# Mutating a minibinder against a nuclear transport factor 2 family protein

The target is a nuclear transport factor 2 family protein from Actinomycetes.

Target sequence: MHPNELVVREMLTAHGNADEDRLVELLADDVVYHVPGNNGLSGDHIGREQVFHLWERQVEIIGRRFVPEFSEILACEYHVVVLADGAYEDAGRMLEWRMANVYHLRDGRITECWIGVIDGTDDFDQFWSP

Starting binder: SLIEEIEELKEEVLELVEELFKKHGYNEEIAKIAEFFAKIVKAYSKSNDEDDLEEAIKELKKMIDELKSML

Folding the sequences together gives this model.
Amino acid sequence: MHPNELVVREMLTAHGNADEDRLVELLADDVVYHVPGNNGLSGDHIGREQVFHLWERQVEIIGRRFVPEFSEILACEYHVVVLADGAYEDAGRMLEWRMANVYHLRDGRITECWIGVIDGTDDFDQFWSP
Amino acid sequence: SLIEEIEELKEEVLELVEELFKKHGYNEEIAKIAEFFAKIVKAYSKSNDEDDLEEAIKELKKMIDELKSML
């Protein structure tokens, strides 16, 4: 398994378990998450602390931590691409989208993440709207 | 080698994807290219067939040309 794939897999697990000590090890101090759309999570989240607040915001909106089921992880020397898709229930309605999330890594830490929503931007916005 | 060329092209694709996201912000077309990239690379990852490796190179070069046209 590529070392960068392991970092991203461990970060996703640590996020799902609310393991902040592990997350501090896997995220760069200056990490940036870019969340698209027009919803409660949208925007640029700069630094480890804002990324943790982003994930706390997920819990505020949907009542739980959100870790999507990924179908593919592809690691390269400086990047990882994670493909995820699924159907999510919200107020009795099924919402669907796909994601191609792009991570940049340096020295075994995630430095940047772009959430790439595909074929479901309206559903993504609805799911994350308070 | 073909394998070395593929690894260089893979990183060039992802560097362009990153550059385009930084320049334009979120863009579904760029995200779709990243999705197609991951699927193509996985499809060829198990092959030692020279024809398959040359096809992967051809596809990666097409993605690079498309991404550059979006700059």
């Amino acid at each position: 398994m590529h070392p960068n794939e392991l970092v991203v897999r461990e970060m996703l697990t640590a996020h799902g378990n609310a393991d902040e000590d592990r997350l501090v090890e896997l995220l760069a101090d200056d990490v940036v998450y870019h969340v698209p759309g027009n919803n409660g999570l949208s925007g640029d989240h700069i630094g480890r602390e804002q990324v943790f607040h982003l994930w706390e915001r997920q819990v505020e909106i949907i009542g739980r931590r959100f870790v999507p089921e990924f179908s593919e992880i592809l690691a390269c020397e400086y990047h990882v691409v994670v493909l995820a898709d699924g159907a999510y229930e919200d107020a009795g309605r099924m919402l669907e989208w796909r994601m191609a999330n792009v991570y940049h890594l340096r020295d075994g830490r995630i430095t940047e993440c772009w959430i790439g929503v595909i074929d479901g931007t309206d559903d993504f916005d609805q799911f994350w709207s308070p | 080698s073909l394998i070395e060329e593929i690894e260089e092209l893979k990183e060039e694709v992802l560097e362009l994807v990153e550059e385009l996201f930084k320049k334009h912000g979120y863009n579904e077309e760029i995200a779709k290219i990243a999705e197609f990239f991951a699927k193509i690379v996985k499809a060829y990852s198990k092959s030692n067939d020279e024809d398959d490796l040359e096809e992967a190179i051809k596809e990666l070069k097409k993605m690079i040309d498309e991404l550059k046209s979006m700059l």

Every structure and change in binding described here is a computer prediction rather than a measurement.

## V41D

Q: What happens when Val41, in the binder's second helix, becomes aspartate?

A: The variant is expected to be a far weaker binder than the starting design, which remains the parent. Val41 rests against target Leu74, whereas the aspartate variant has no reliable placement. A charge is probably costly beside that hydrophobic side chain.

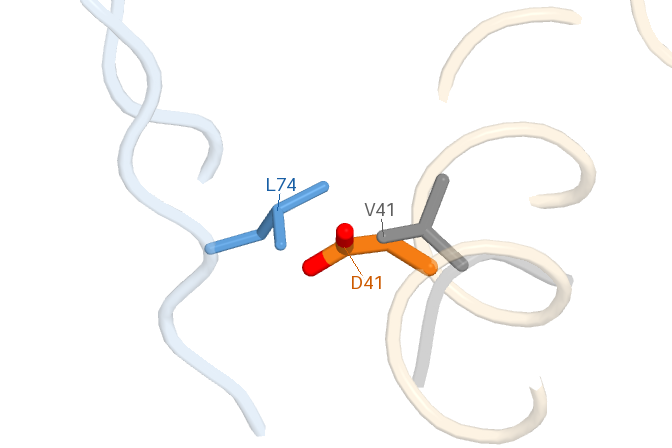
V41D laid onto the parent's pose near target Leu74, with the old side chain gray, the new one orange and the target's residues blue. These views use one predicted model apiece and draw its polar contacts as dashes; the discussion ignores those that don't recur across predictions.

## A38Y

Q: How does tyrosine fare in place of Ala38, also in the second helix?

A: It scores below the parent. Ala38 touches target Leu74 and Leu83. Tyrosine keeps both, reaches target Ile73 and hydrogen-bonds to Glu72, but binder Lys39 loses contact with target Leu83. The large ring may disturb the surrounding fit despite its added contacts.

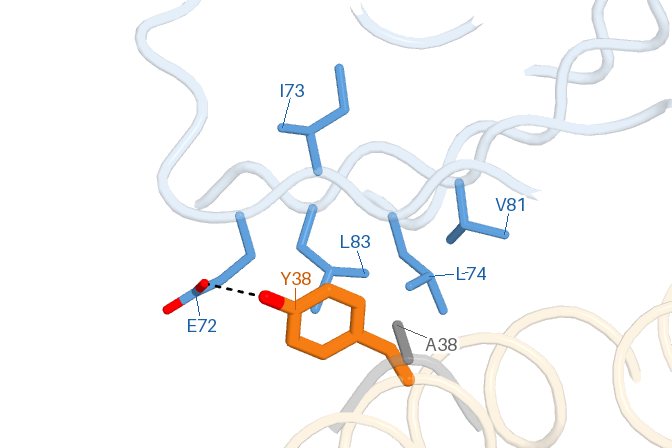
A38Y with target Glu72, Ile73, Leu74 and Leu83.

## A34G

Q: What follows from changing the second helix's Ala34 to glycine?

A: This is predicted to diminish binding greatly. Ala34 only grazes target Val81, Ala100 and Val102, yet without its methyl group the binder's position becomes uncertain. Such light contacts explain little; glycine's flexibility may destabilize the helix.

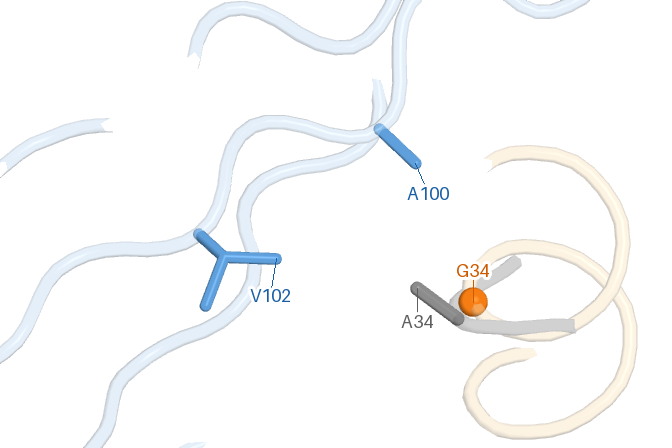
A34G with target Ala100 and Val102.

## E28Q

Q: What if Glu28, early in the second helix, becomes glutamine?

A: The mutation is predicted to boost binding, and the variant becomes the parent. Glu28 hydrogen-bonds to the backbone of target Asp119 but sits near that residue's negative charge. Gln28 bonds to the backbone of target Ile118 instead and still leans on that residue. Elsewhere, binder Phe37 gains contact with target Val81, while binder Ala31 leaves Ile118. The neutral amide likely relieves repulsion while preserving a backbone anchor.

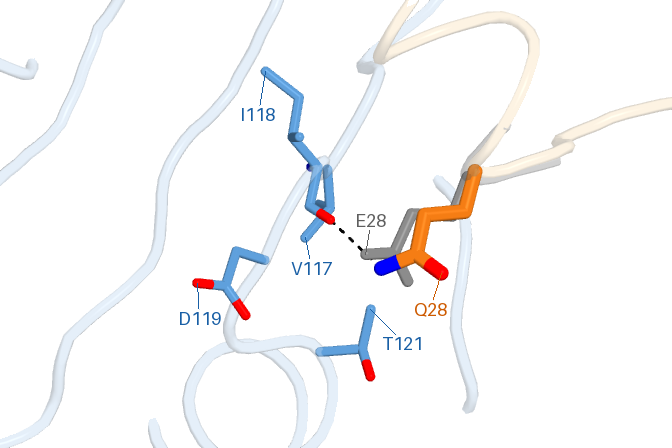
E28Q with target Ile118 and Asp119.

## E11M

Q: With Gln28 in place, how does methionine compare with Glu11 in the first helix?

A: It scores far below the parent. Glu11 lies against target Tyr78 and hydrogen-bonds to His79. Methionine touches target Glu77 and Tyr78 but forms no hydrogen bond, suggesting that nonpolar contact cannot replace a polar link here.

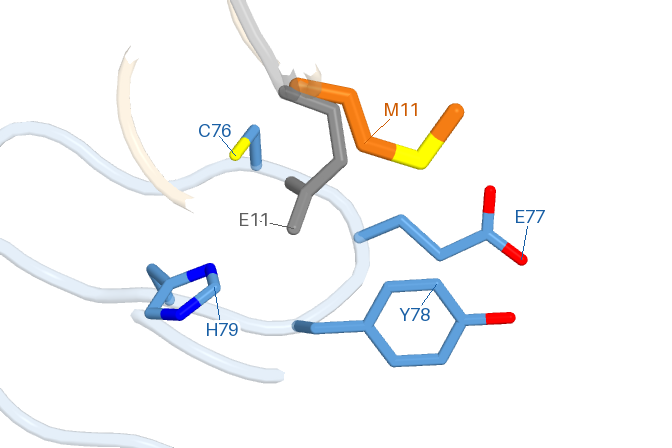
E11M with target Glu77, Tyr78 and His79.

## E11H

Q: And histidine at the same position?

A: This variant is expected to be a much weaker binder. His11 merely brushes target Glu77, giving up the contacts with Tyr78 and His79. Binder Leu14 and Phe37 also lose target Val81, although binder Ala38 gains it. Polarity alone seems insufficient without the geometry for a hydrogen bond.

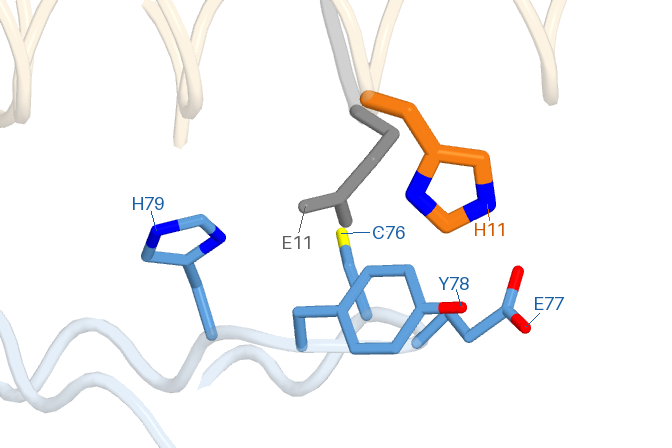
E11H with target Glu77, Tyr78 and His79.

## A31G

Q: What does glycine do in place of the second helix's Ala31?

A: It is predicted to diminish binding sharply. Ala31 sits against target Gly116, while glycine only skims target Ala100 and Ile118. The methyl group probably fills a small space over the target's strand and may also steady the helix.

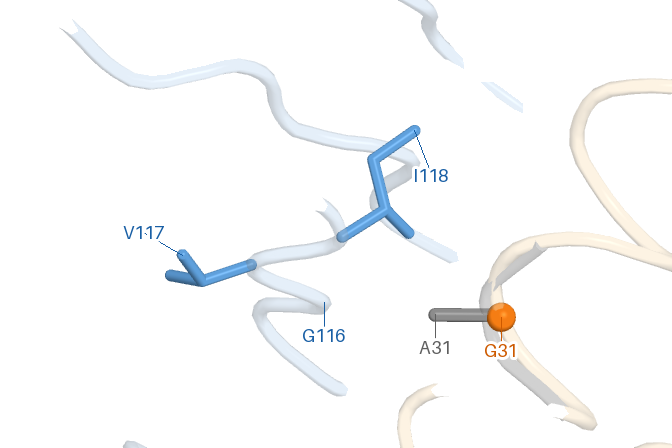
A31G with target Gly116 and Ile118.

## Y26W

Q: How does the design respond when Tyr26, in the loop between its first two helices, becomes tryptophan?

A: The variant scores far below the parent. Tyr26 contacts target Pro36, Gly116 and Val117, hydrogen-bonding to the Val117 backbone. With tryptophan, no dependable arrangement emerges. Its larger ring system may fit poorly, and it lacks tyrosine's hydroxyl.

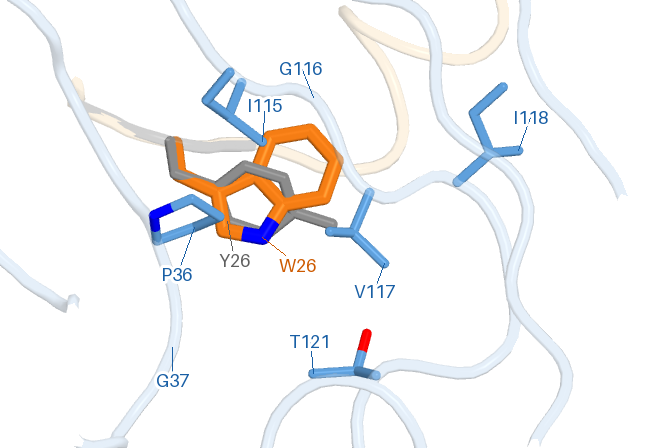
Y26W with target Pro36, Gly116 and Val117.

## A38E

Q: What is the effect of glutamate at binder Ala38?

A: A far weaker binder is expected. Alanine's contacts with target Leu74 and Leu83 give way to an uncertain pose. Like the tyrosine result, this suggests a site suited to a small side chain, with charge a further burden between leucines.

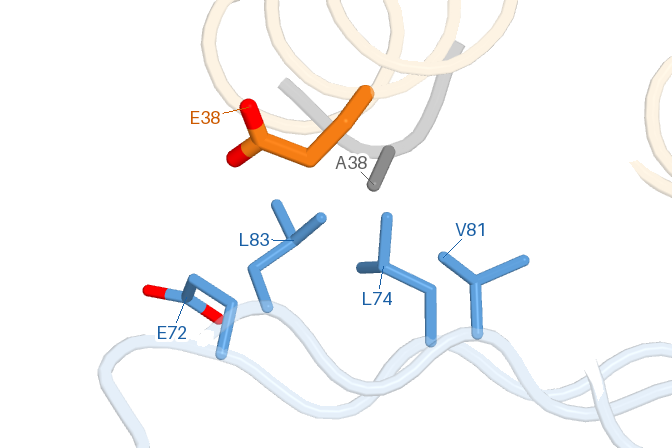
A38E with target Glu72, Leu74 and Leu83.

## E18K

Q: What comes of reversing the charge of Glu18, in the first helix, with lysine?

A: The reversal is predicted to diminish binding greatly. Glu18 lies near the like charge of target Glu112, but it also hydrogen-bonds to target His79 and touches Trp114. The lysine variant cannot be placed with confidence, so those contacts may matter more than the repulsion.

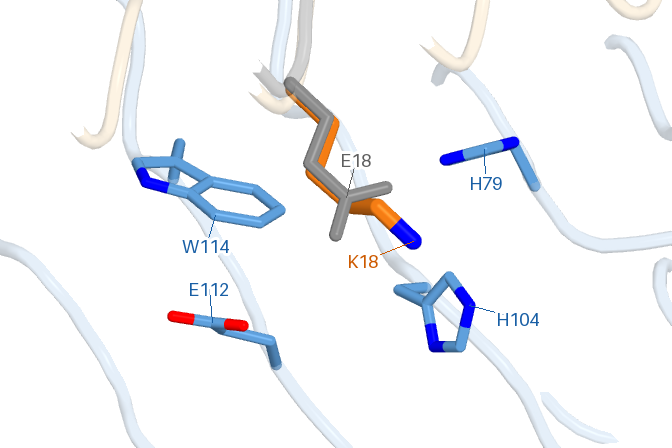
E18K laid onto the parent's pose, with target His79, Glu112 and Trp114.

## E35K

Q: How does the same swap to lysine play out at Glu35 in the second helix?

A: It scores far below the parent. Both side chains touch target Leu83 and Ile118, but glutamate forms a salt bridge with target Arg98, whereas lysine puts a positive charge beside it. Turning attraction into repulsion is the likely cause.

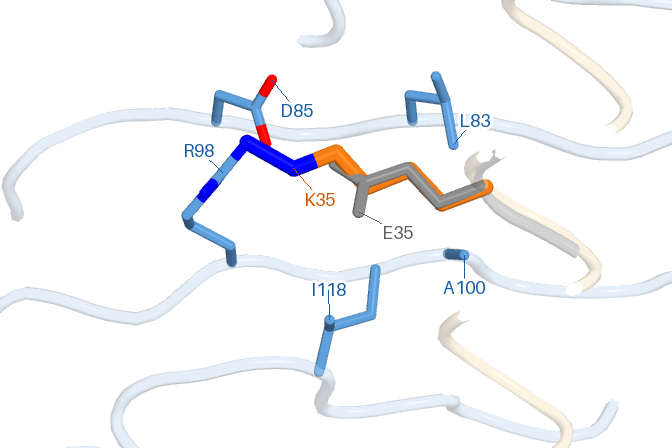
E35K with target Leu83, Arg98 and Ile118.

## K32T

Q: What if threonine replaces Lys32 in the second helix?

A: The result is expected to be a much weaker binder. Lysine's long chain lies against target Ile118, which threonine hardly reaches. Threonine's branching near the backbone may also suit the helix less well.

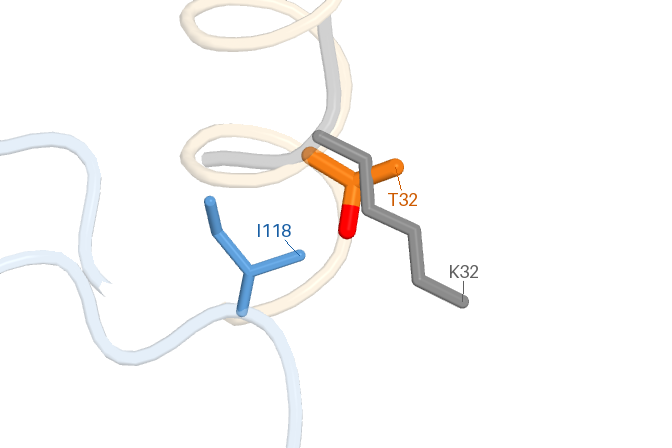
K32T with target Ile118.

## L14N

Q: How does asparagine fare in place of the first helix's Leu14?

A: It is predicted to diminish binding severely. Leu14 nestles against target Cys76, His79 and Val81, while the asparagine variant finds no convincing pose. A polar amide probably matches this largely nonpolar patch poorly.

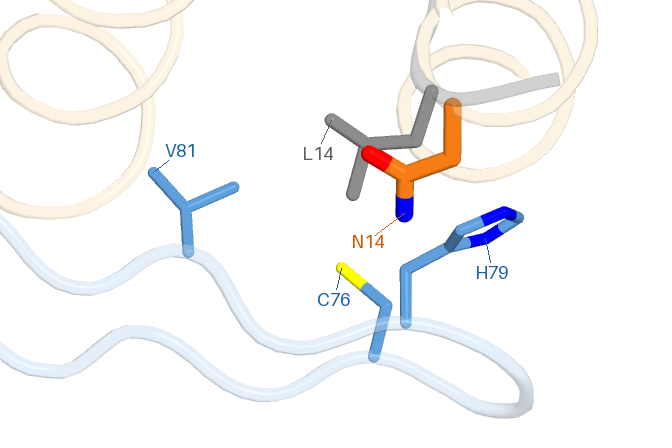
L14N laid onto the parent's pose, with target Cys76, His79 and Val81.

## F21A

Q: What happens when Phe21, in the first helix, becomes alanine?

A: The variant scores above the parent and replaces it, now carrying F21A+E28Q. Phe21 touches target Val102 and Trp114, and alanine keeps only Trp114. Binder Tyr26, however, leaves target Pro36 and Val117, settles against Val102 and Trp114, and hydrogen-bonds to the backbone of target Ala100. Removing one ring apparently makes room for another that adds a polar anchor.

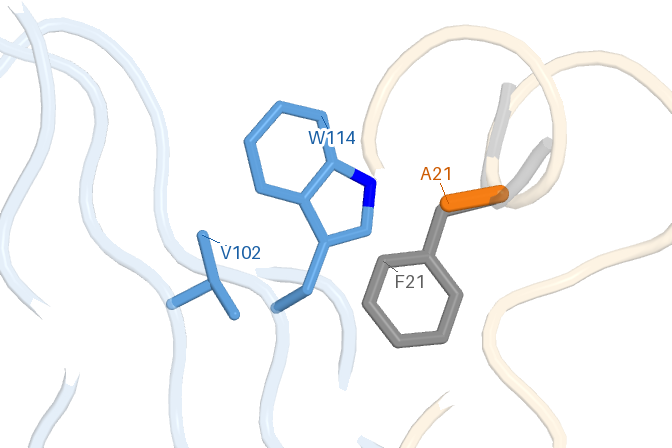
F21A with target Val102 and Trp114.

## D52E

Q: What does glutamate do in place of Asp52 in the third helix?

A: It scores about level with the parent, which is kept. Neither residue makes lasting contact with the target and the charge is unchanged, which may be why the swap matters so little.

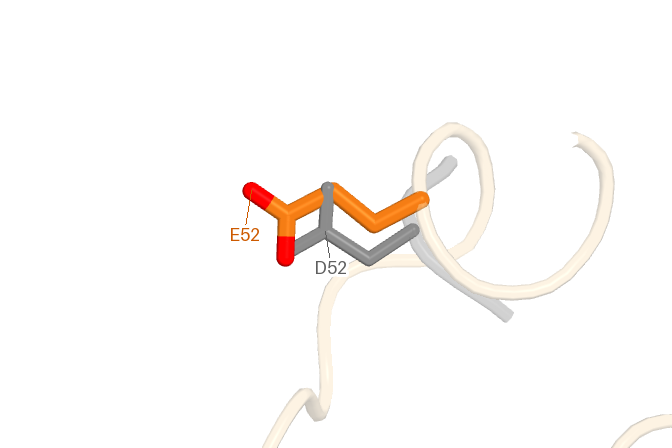
D52E, with no target residue close enough to draw.

## Y26F

Q: What follows when the binder's loop residue Tyr26 becomes phenylalanine?

A: A much weaker binder is expected. In the parent, Tyr26 bonds to the backbone of target Ala100 amid Val102, Trp114, Ile115 and Gly116. The variant adopts a different pose, with Phe26 against target Leu74, Ala75, Cys76 and Val81. Since only the hydroxyl is removed, its hydrogen bond likely helps set the binder's orientation.

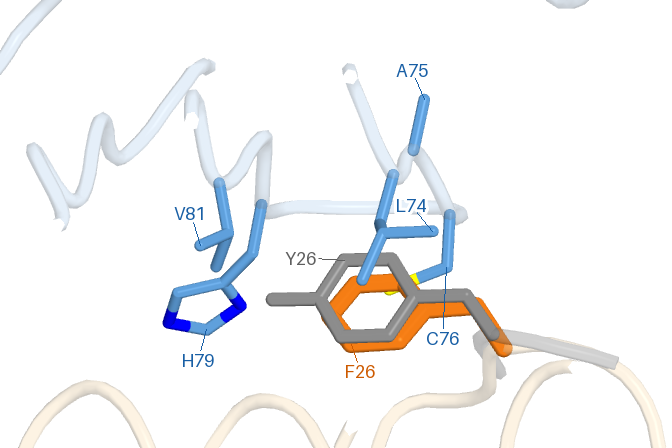
Y26F, with the parent laid onto the new pose, beside target Leu74, Ala75, Cys76 and Val81.

## L14H

Q: How does histidine compare with binder Leu14?

A: It scores far below the parent. His14 touches the same target residues, Cys76, His79 and Val81, so the contacts alone do not explain the drop. As with asparagine, greater polarity or a different shape may be responsible.

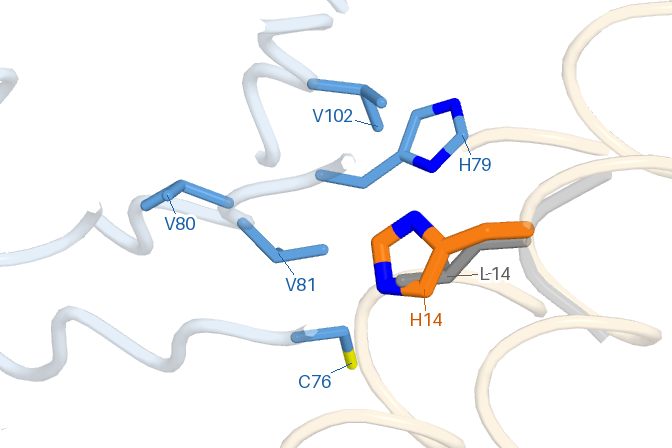
L14H with target Cys76, His79 and Val81.

## E11N

Q: What is the effect of asparagine at binder Glu11?

A: This variant is expected to be a stronger binder and becomes the parent. Glu11 hydrogen-bonds to target His79 and, at this stage, the Tyr78 backbone. Asn11 instead bonds to both the backbone and side chain of target Glu77. The short, neutral amide seems to suit this acidic loop residue, supplying hydrogen bonds that methionine and histidine do not.

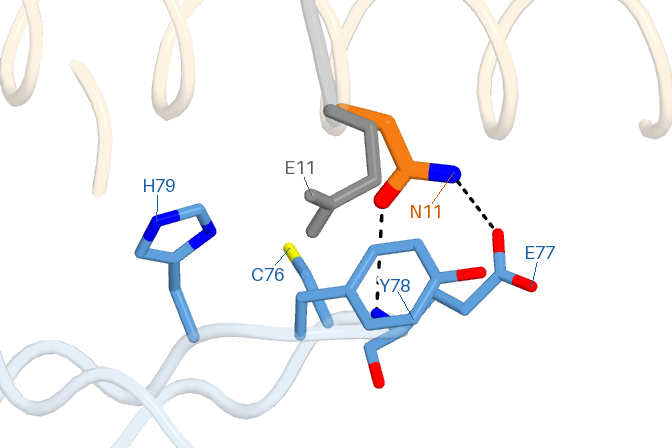
E11N with target Glu77, Tyr78 and His79.

## Y26R

Q: What if arginine takes the place of binder Tyr26?

A: The mutation is predicted to diminish binding greatly, so the parent stays. Arg26 makes no consistent target contact, losing tyrosine's packing and its bond to target Ala100. The pose shifts, separating binder Gln28 from target Ile118 and binder Lys39 from target Leu83. A flexible, charged chain appears ill suited to this mostly hydrophobic site.

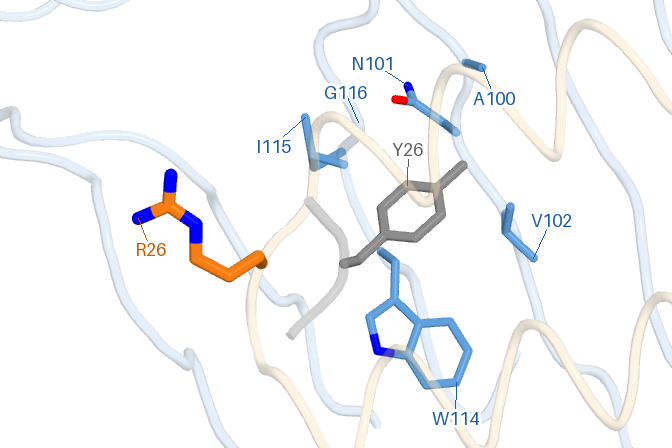
Y26R with target Ala100, Val102 and Trp114.

## E11N+F21A+E28Q

The best design overall carries E11N+F21A+E28Q. It scores far above the starting binder, and its interface is predicted with confidence.

Final binder: SLIEEIEELKNEVLELVEELAKKHGYNQEIAKIAEFFAKIVKAYSKSNDEDDLEEAIKELKKMIDELKSML

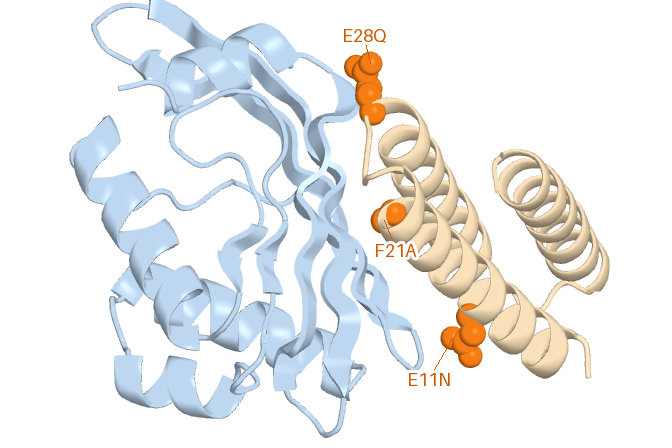
The final complex, with the target pale blue, the binder pale orange and the side chains that differ from the start as orange spheres.

## What this target wants from a binder

The predictions favor nonpolar side chains over the target's strands: binder Leu14 against target Cys76 and Val81, and binder Val41 against target Leu74. Alanine suits binder positions 31, 34 and 38, and at 21 it appears to let binder Tyr26 reach the backbone of target Ala100.

Polar contacts complete the modelled interface. Neutral amides at binder positions 11 and 28 hydrogen-bond to target Glu77 and Ile118, respectively, while binder Glu18 and Glu35 pair with target His79 and Arg98. Binder Lys32 supplies a long chain against target Ile118.

On the binder, the predictions argue against replacing Tyr26, even with another aromatic residue. They also disfavor polar residues at 14, acids at 38 or 41, bulk at 38, glycine at 31 or 34, threonine at 32, lysine at 18 or 35, and side chains at 11 that make no hydrogen bond to the target.